# A nanobody meets an M67 family metallopeptidase

Our target is an M67 family metallopeptidase from Bacillaceae, possibly just one domain of it: MEKEKAAAVKADKFKLKQAQLVMTSHTYQSIVNHCKMELPLEACGILSGKNGTICSIWPMKNMDYSEVSFSMSVHDIEKVFHLIEAKQEQLLAIYHSHPTAPAIPSPGDIKYHNYPELSYIIVSLKNRKPDVRAYKIVSKQVSPLVIKQID

Our binder starts as this nanobody: EVQLVESGGGLVQPGGSLRLSCAASGFTFKFYAMYWVRQAPGKGLEWVATISSGGRYTYYVDSVKGRFTISRDNAKKSLYLQMNSLRAEDTAVYYCARRLPFSNGPFSDVDSIDYRGQGTLVTVSS

Backbone model:
């Protein structure tokens, strides 16, 4: 009984630790600001960092030119990937905005997301106060992450 | 300048094994999800397997599950397909392909597969 209880507690702590996405407050604000600047279109971008902490933002042109979808050109993605490597950072997340929808993955977000190692950040601008949510999407299964801002 | 060069195909009897390789150059291989696709004679392209950029997640078409294993070596910029228990219906030209990343809508059809090589022919025949 005591071993089973200790194992359950360890498993719960391990799951809680994996349920977080850590980023700098500056990066958090930069994501929100970029998403507001692109209204009424969906904004999108790439996030990188060190030791699992997001600290760099790479705003991207939405090649769909759309209020309800996004895409990034391979040419622009490759340039950003080279810059991430040059900074000795890790590719950690992508983000996009929902100008008029809640911060919940749409069917398209789930269907077309094939980078399960990356975190998926959605910024809703539906309401006056931006709603920023993060997820893992693995095999079309959506798991929420808690965003923890630091410094 | 993106190059994907497939190798390892050949003639094999049913039940046999082959290992396909794909050498990648001209892009930041480790950040891209990669595919194996195949084209049987007189048919369209069929998706076979996917591997995530870090290699942690793999996916297969039902007809090859348990027989094929996709893998990658990011340090060597190489993609692999181990094919076991081969069947006549596995006969095809096999291509490695780079997936176009980061989209969520109909204007960004995720079935757009960026492949550069000539493929490698696998023939399964008695």
């Amino acid at each position: 009984m005591e071993k089973e209880k200790a194992a359950a507690v360890k498993a719960d702590k391990f799951k809680l630790k994996q349920a977080q996405l850590v980023m700098t407050s500056h990066t958090y604000q930069s994501i929100v600001n970029h998403c507001k600047m692109e209204l009424p279109l969906e904004a999108c971008g790439i996030l990188s960092g060190k030791n699992g902490t997001i600290c760099s933002i790479w705003p991207m042109k939405n090649m769909d030119y759309s209020e309800v979808s996004f895409s990034m050109s391979v040419h622009d993605i490759e340039k950003v990937f080279h810059l991430i490597e040059a900074k000795q950072e890790q590719l950690l997340a992508i983000y996009h905005s929902h100008p008029t929808a809640p911060a919940i993955p749409s069917p398209g977000d789930i269907k077309y997301h094939n980078y399960p190692e990356l975190s998926y950040i959605i910024v809703s601008l539906k309401n006056r106060k931006p709603d920023v949510r993060a997820y893992k999407i693995v095999s079309k299964q959506v798991s929420p992450l808690v965003i923890k801002q630091i410094d | 300048e993106v190059q994907l060069v497939e190798s390892g195909g050949g003639l094999v009897q049913p039940g046999g094994s082959l290992r396909l390789s794909c050498a990648a150059s001209g892009f930041t291989f480790k950040f891209y999800a990669m595919y194996w696709v195949r084209q049987a004679p007189g048919k369209g392209l069929e998706w076979v397997a996917t591997i995530s950029s870090g290699g942690r997640y793999t996916y297969y078409v039902d007809s090859v599950k348990g027989r094929f294993t996709i893998s990658r070596d990011n340090a060597k910029k190489s993609l692999y397909l181990q094919m076991n228990s081969l069947r006549a219906e596995d006969t095809a030209v096999y291509y490695c392909a780079r997936r176009l990343p980061f989209s969520n809508g109909p204007f960004s059809d995720v079935d757009s597969i960026d492949y550069r090589g000539q493929g490698t022919l696998v023939t399964v025949s008695s």

The site has a helical face, where the target's Ile77 and Phe81 lie among acidic Glu78 and Glu85. Beside it runs a target loop from Asn114 to Leu118. The binder's CDR1 meets the helix, CDR2 meets the loop, and CDR3 reaches a hydrophobic pocket involving both.

Every structure and outcome here is computed, and none is measured. We compare each design with the parent sequence, meaning the best one so far. Numbering runs sequentially along each chain, not by an antibody scheme, and mutations are always in the binder.

## The target loop and the helical face

We begin with R99Q in CDR3, where the arginine rests against the target's Asn114. After R99Q, the binder is predicted to bind as before. Glutamine keeps that contact and also reaches the target's Tyr115, so the positive charge seems dispensable. The parent sequence stays.

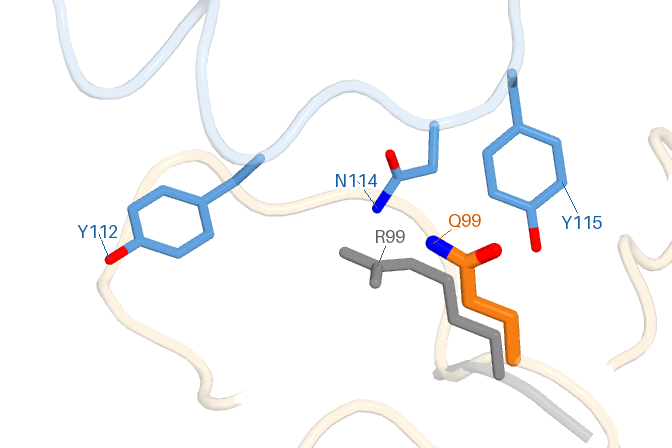
R99Q near the target's Tyr112, Asn114 and Tyr115, with the old side chain gray, the new one orange and target residues blue. These views use one predicted model apiece and draw its polar contacts as dashes; some don't hold up in repeat predictions, and the text doesn't count them.

Next is S52D in CDR2. This serine touches the target's Pro116 and hydrogen-bonds to its Glu117. What S52D does to predicted binding is weaken it. Aspartate puts a negative charge beside Glu117, and the binder's Gly55 and Arg56 lose their backbone hydrogen bonds to that glutamate. Repulsion probably unsettles the turn.

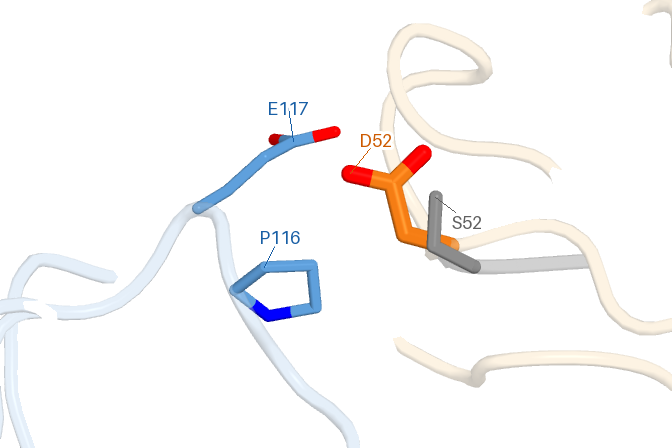
S52D beside the target's Pro116 and Glu117.

Now take T28I, F31Y and Y32L in CDR1. All three original residues touch the target's Phe81, and the binder's Thr28 and Tyr32 hydrogen-bond to target Glu78. As long as these mutations are included, the binder is expected to track the parent sequence closely. The Phe81 contacts survive, while those bonds to Glu78 go. Perhaps in compensation, the new Tyr31 bonds to target Glu85 and the binder's Arg98 forms a salt bridge with Glu78. We keep the parent sequence.

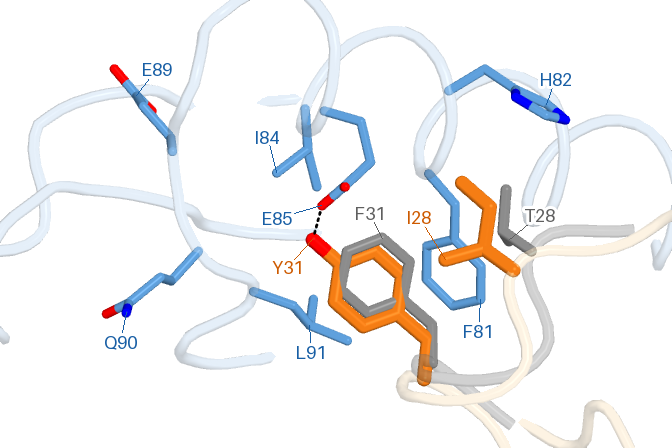
F31Y and T28I with the target's Phe81, His82, Glu85 and Leu91.

T28D, Y32E and R56Q change those same partners of target Glu78, plus a CDR2 arginine that contacts target Glu117. After these mutations, the binder is predicted to bind far more loosely. No reliable binding arrangement emerges, so we have no contacts to read. Adding acids opposite an acidic helix is a plausible cause, though no mutation is isolated.

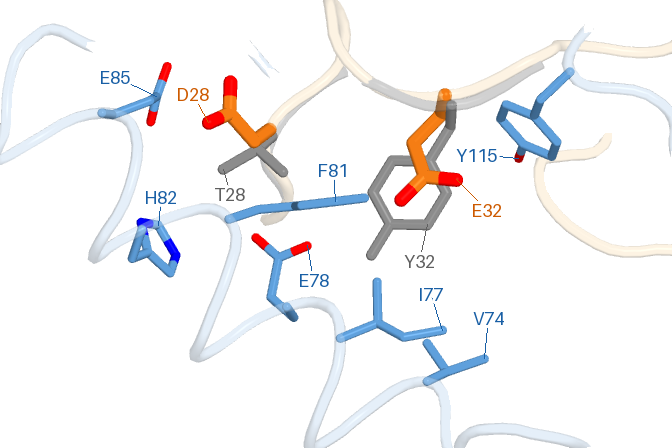
T28D and Y32E laid onto the parent sequence's pose, near the target's Glu78, Phe81 and Glu85.

Consider F31R, Y57V and V110I. The binder's Phe31 lies against target Phe81, Glu85 and Leu91, and its Tyr57 in CDR2 covers target Pro116, Glu117 and Val138. Val110 in CDR3 has no lasting contact. What this trio does to modelled binding is weaken it. Arg31 no longer touches Glu85, despite their opposite charges, Val57 reaches only Pro116, and Ile110 still lacks a partner. Lost aromatic surface may be the cost.

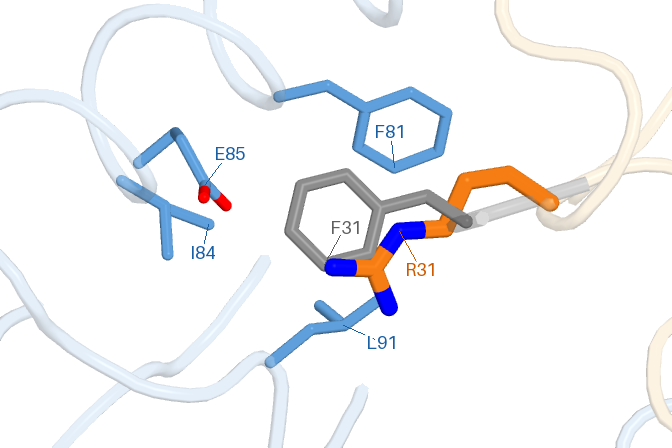
F31R among the target's Phe81, Ile84, Glu85 and Leu91.

The next design combines Y32T, A33V and S108D. In CDR1, Tyr32 meets target Glu78 and Phe81, while Ala33 touches target Tyr115 and bonds to it through the backbone. Ser108 in CDR3 has no steady partner. With these included, the binder is expected to stay level with the parent sequence, which we retain. Thr32 only grazes Tyr115, Val33 leans on it, and Asp108 remains unengaged. The binder's Thr28 lets go of Glu78, but its Arg98 takes up that acid and its Phe31 gains contacts, which may balance things.

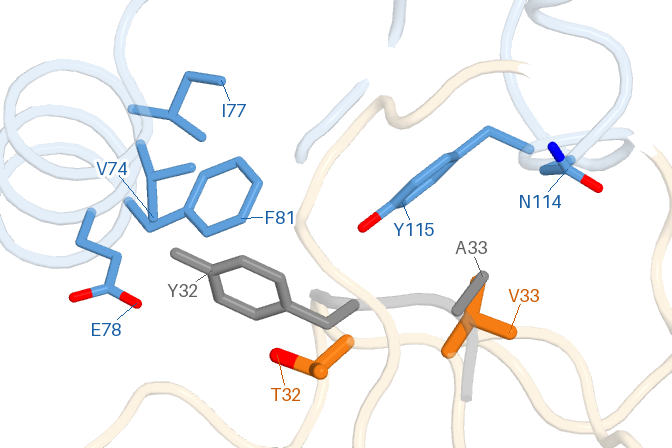
Y32T and A33V near the target's Glu78, Phe81 and Tyr115.

K30Y, G54H and F107T place a mutation in each CDR. Lys30 forms a salt bridge with target Glu85, the Gly54 backbone bonds to target Glu117, and Phe107 touches target Asp64. After these mutations, the modelled binder holds on more loosely. Tyr30 hydrogen-bonds to Glu85, His54 adds contact with Glu117, and Thr107 just brushes target Tyr112. Losing the salt bridge, the glycine's flexibility or the phenyl ring could each outweigh the new bonds.

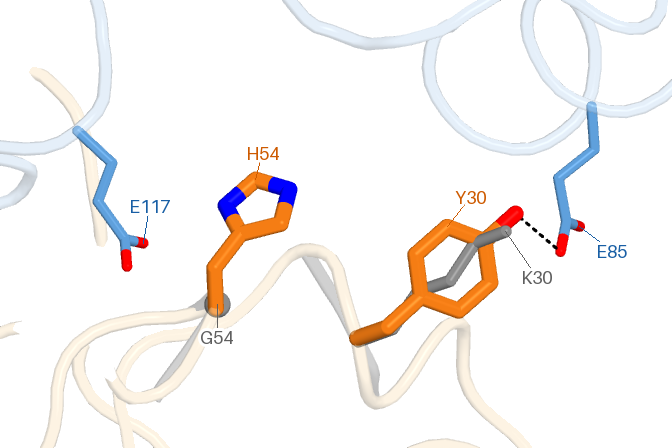
G54H and K30Y with the target's Glu117 and Glu85.

## The hydrophobic pocket and its surroundings

Here are Y57R, L100F and F102H. The binder's Tyr57 lies over the target loop, and its Leu100 touches target Val74. Phe102 in CDR3 fills the pocket formed by the target's Ile46, Met72, Ile77, Phe81, Ile94, Tyr115 and Leu118. What these mutations do to predicted binding is weaken it greatly. Arg57 loses target Glu117 and Phe100 keeps Val74, while His102 gives up most of the pocket, touching target Phe70, Ser71 and Ile77. The likeliest explanation is that a polar ring suits this greasy hollow poorly.

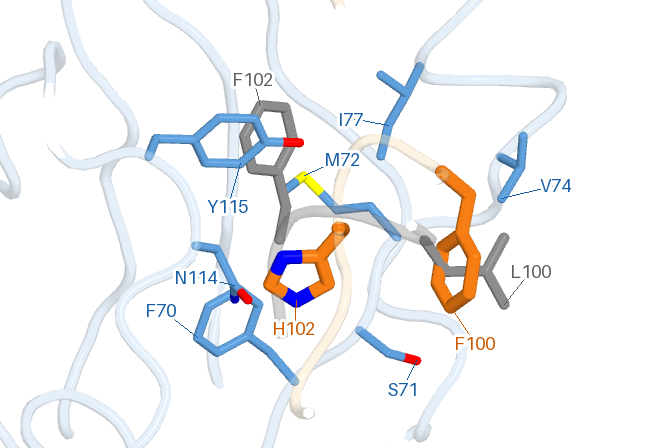
F102H and L100F near the target's Phe70, Ser71, Val74 and Ile77.

Y57W alone enlarges the CDR2 ring that covers target Pro116, Glu117 and Val138. As long as Y57W is included, the binder is predicted to match the parent sequence, which stays in place. Tryptophan covers the same residues, although the binder's Arg56 loses hold of Glu117. Either aromatic ring appears adequate.

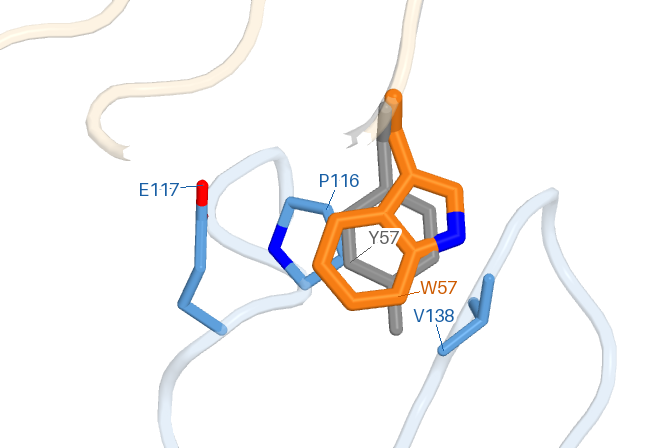
Y57W against the target's Pro116, Glu117 and Val138.

P101Y, F102E and S103G rewrite a stretch of CDR3. Pro101 touches target Ile77 and Tyr115, Phe102 occupies the pocket, and Ser103 touches target Ser71. After these mutations, the binder is expected to bind more loosely. Tyr101 adds target Phe81 and the Gly103 backbone bonds to target Asn114, but Glu102 contacts only Ser71. Burying a charge is costly, which probably keeps glutamate out of the pocket.

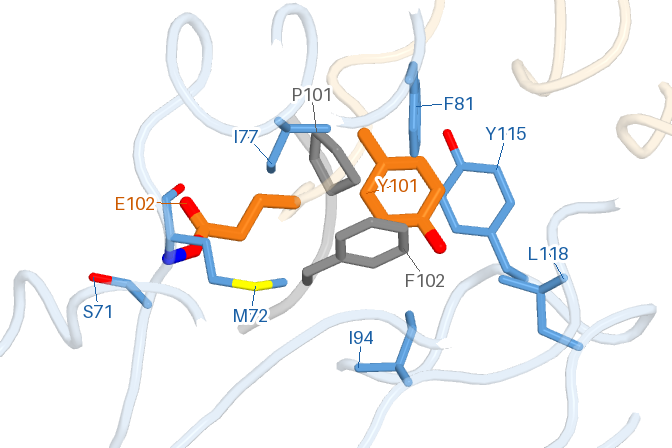
F102E and P101Y with the target's Ser71, Ile77, Phe81 and Tyr115.

A33N changes the small CDR1 residue that sits against target Tyr115. What A33N does to predicted binding is strengthen it. Asparagine hydrogen-bonds to the backbone of target Asn114, something the side chains of alanine and valine cannot do. That bond may explain the gain, along with new contacts from the binder's Phe31, Pro101 and Asn104, even though its Ser53 releases target Glu117. This design becomes the parent sequence.

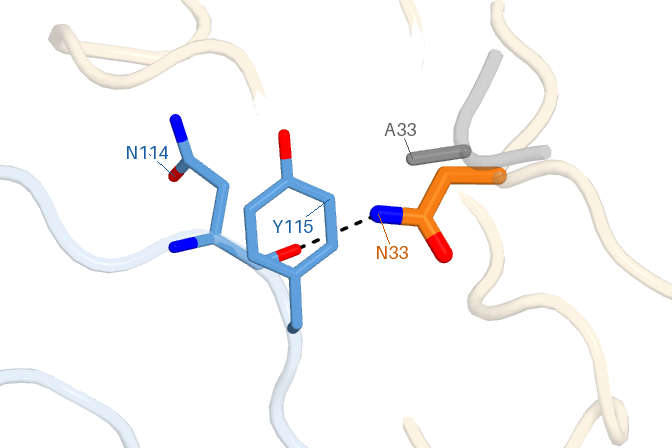
A33N beside the target's Asn114 and Tyr115.

On that background come G54D, F102D and N104F. The binder's Gly54 bonds to target Glu117, its Phe102 fills the pocket, and its Asn104 now touches target Tyr112. As long as these are included, the binder is predicted to underperform the parent sequence. Phe104 meets target Ser71 and Tyr112, but Asp54 brings a like charge close to Glu117, and Asp102 merely skims the pocket's edge. Repulsion and the vacated pocket could both contribute.

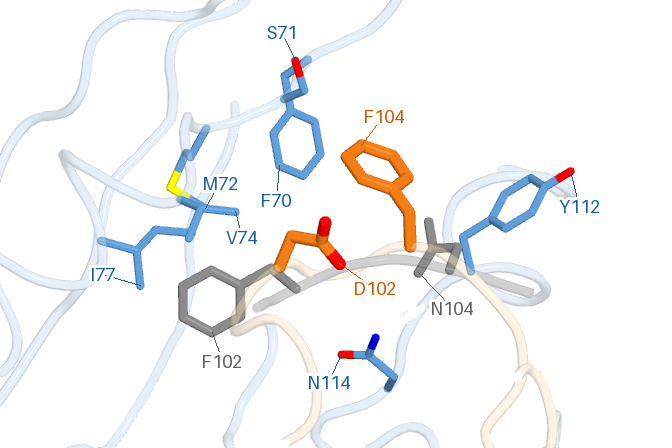
F102D and N104F near the target's Ser71, Ile77, Tyr112 and Asn114.

## Across the helix, the loop and target Tyr112

Now look at T28V, N104R and G105Y. The binder's Thr28 bonds to target Glu78. In CDR3, Asn104 touches target Tyr112, and the Gly105 backbone bonds to target Tyr112 and Asn114. After these mutations, the binder is predicted to bind tighter, and all three enter the parent sequence.

Val28 lies against target Phe81, His82 and Glu85, while the binder's Arg98 pairs with Glu78 and its Pro101 reaches Phe81. Arg104 keeps the Tyr112 contact, and Tyr105 makes only glancing ones. Better packing around Phe81 may help, but we cannot credit any single mutation, and the Arg98 bridge also appears in designs that fare worse.

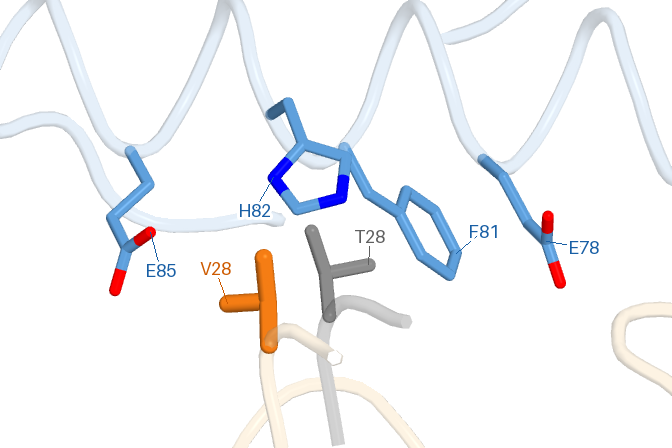
T28V with the target's Glu78, Phe81, His82 and Glu85.

L100I changes a CDR3 leucine that now only brushes target Val74. What L100I does to computed binding is leave it as is. Isoleucine makes the same faint contact, so the branching probably matters little. We keep leucine.

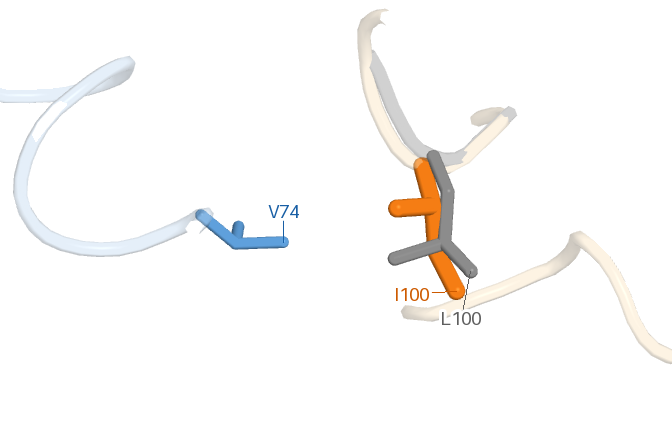
L100I beside the target's Val74.

Next come R56G, R99V and F107I. The binder's Arg56 bonds to target Glu117 through its backbone, while its Arg99 touches target Asn114 and its Phe107 grazes that same residue. As long as these are included, the binder is expected to outbind the parent sequence, so all three carry forward. Gly56 keeps the backbone bond, Val99 has no steady contact, and Ile107 still grazes Asn114. The contacts do not explain this gain.

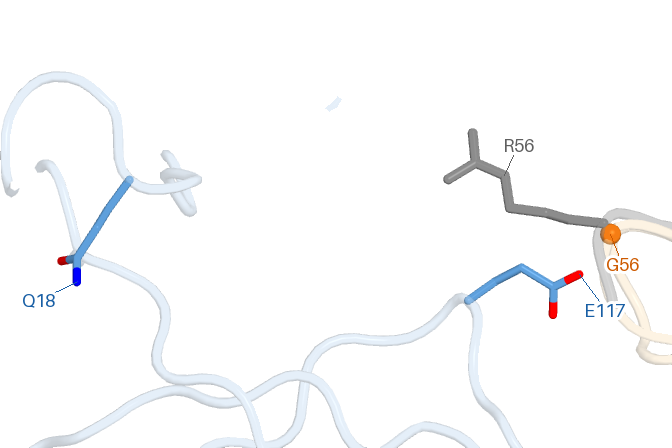
R56G with the target's Gln18 and Glu117.

Then we have S53E, F102W and D114N. The binder's Ser53 touches target Tyr115, its Phe102 fills the pocket, and its own Asp114 in CDR3 sits near the like charge of target Glu78. After these mutations, the binder is predicted to bind much as before, and the parent sequence stands. Trp102 reaches the same pocket lining, suggesting room for a larger aromatic. The binder's new Asn114 removes one pairing of like charges while Glu53 creates another with target Glu117, so the effects may cancel.

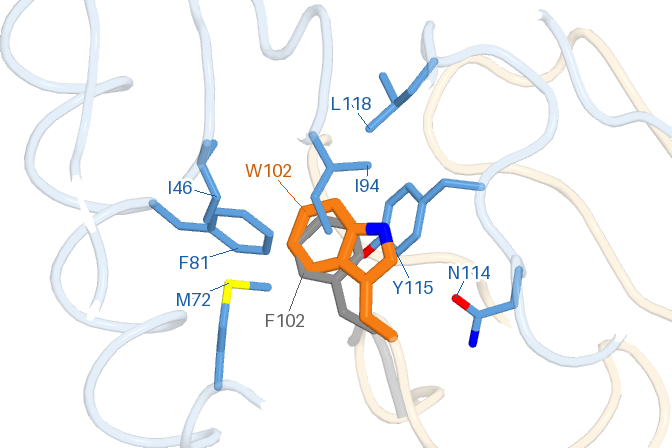
F102W among the target's Ile46, Met72, Phe81, Ile94, Tyr115 and Leu118.

Take G54K, P101V and R104Y. The binder's Gly54 bonds to target Glu117, and its Pro101 touches target Ile77, Phe81 and Tyr115. Its Arg104 rests on target Tyr112 and, in this parent sequence, forms a salt bridge with target Asp64. What these mutations do to predicted binding is weaken it. Lys54 keeps the backbone bond and Val101 keeps proline's partners, but Tyr104 retains only Tyr112. The lost salt bridge is a plausible cause, as is a change in loop shape from replacing glycine and proline.

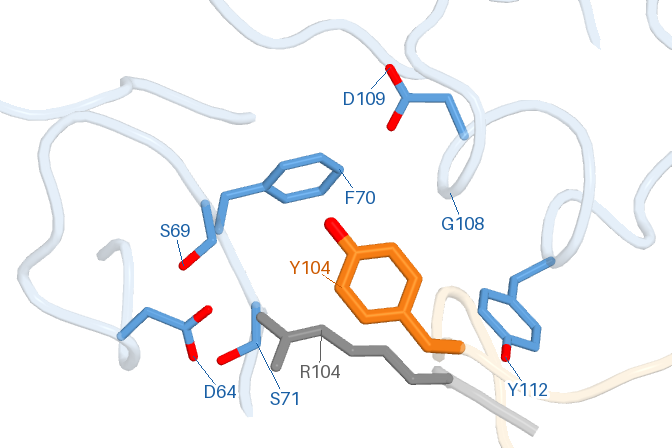
R104Y near the target's Asp64, Asp109 and Tyr112.

## The whole interface

The best design carries T28V, A33N, R56G, R99V, N104R, G105Y and F107I. Its interface is modelled with confidence, and it is predicted to bind far better than the starting nanobody.

Here is its sequence: EVQLVESGGGLVQPGGSLRLSCAASGFVFKFYNMYWVRQAPGKGLEWVATISSGGGYTYYVDSVKGRFTISRDNAKKSLYLQMNSLRAEDTAVYYCARVLPFSRYPISDVDSIDYRGQGTLVTVSS

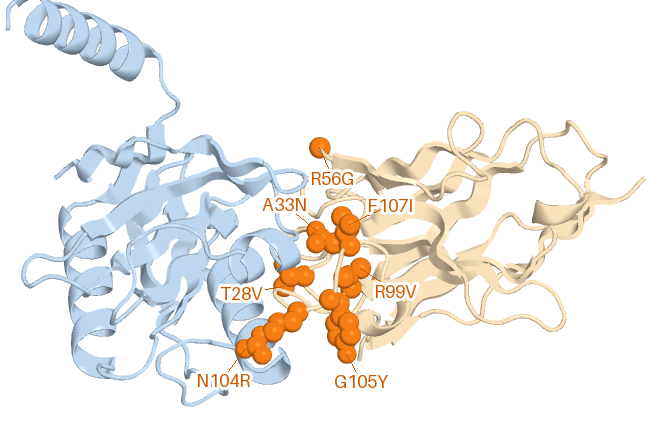
The final complex, with the target pale blue, the binder pale orange and side chains that differ from the start as orange spheres.

So what does this target want? The predictions favor a large hydrophobic aromatic, phenylalanine or tryptophan, at binder position 102. Around target Phe81, they favor the nonpolar surface supplied by the binder's Val28, Phe31 and Pro101. At binder position 33 they favor asparagine, which reaches the target loop's backbone and is the only improvement traced to a single mutation.

In CDR2, they favor serine at 52, a glycine-rich turn offering its backbone to target Glu117, and an aromatic at 57. The binder's Arg98 and Arg104 supply positive partners for target Glu78 and Asp64.

The predictions argue against polar or charged residues at binder position 102 and aspartate at 52. Acids at 28 and 32, and replacements for Gly54, also look risky, though that evidence comes from combined mutations. An acid at 53 is tolerated in one combination, so the cost of a charge seems to depend on exactly where it sits.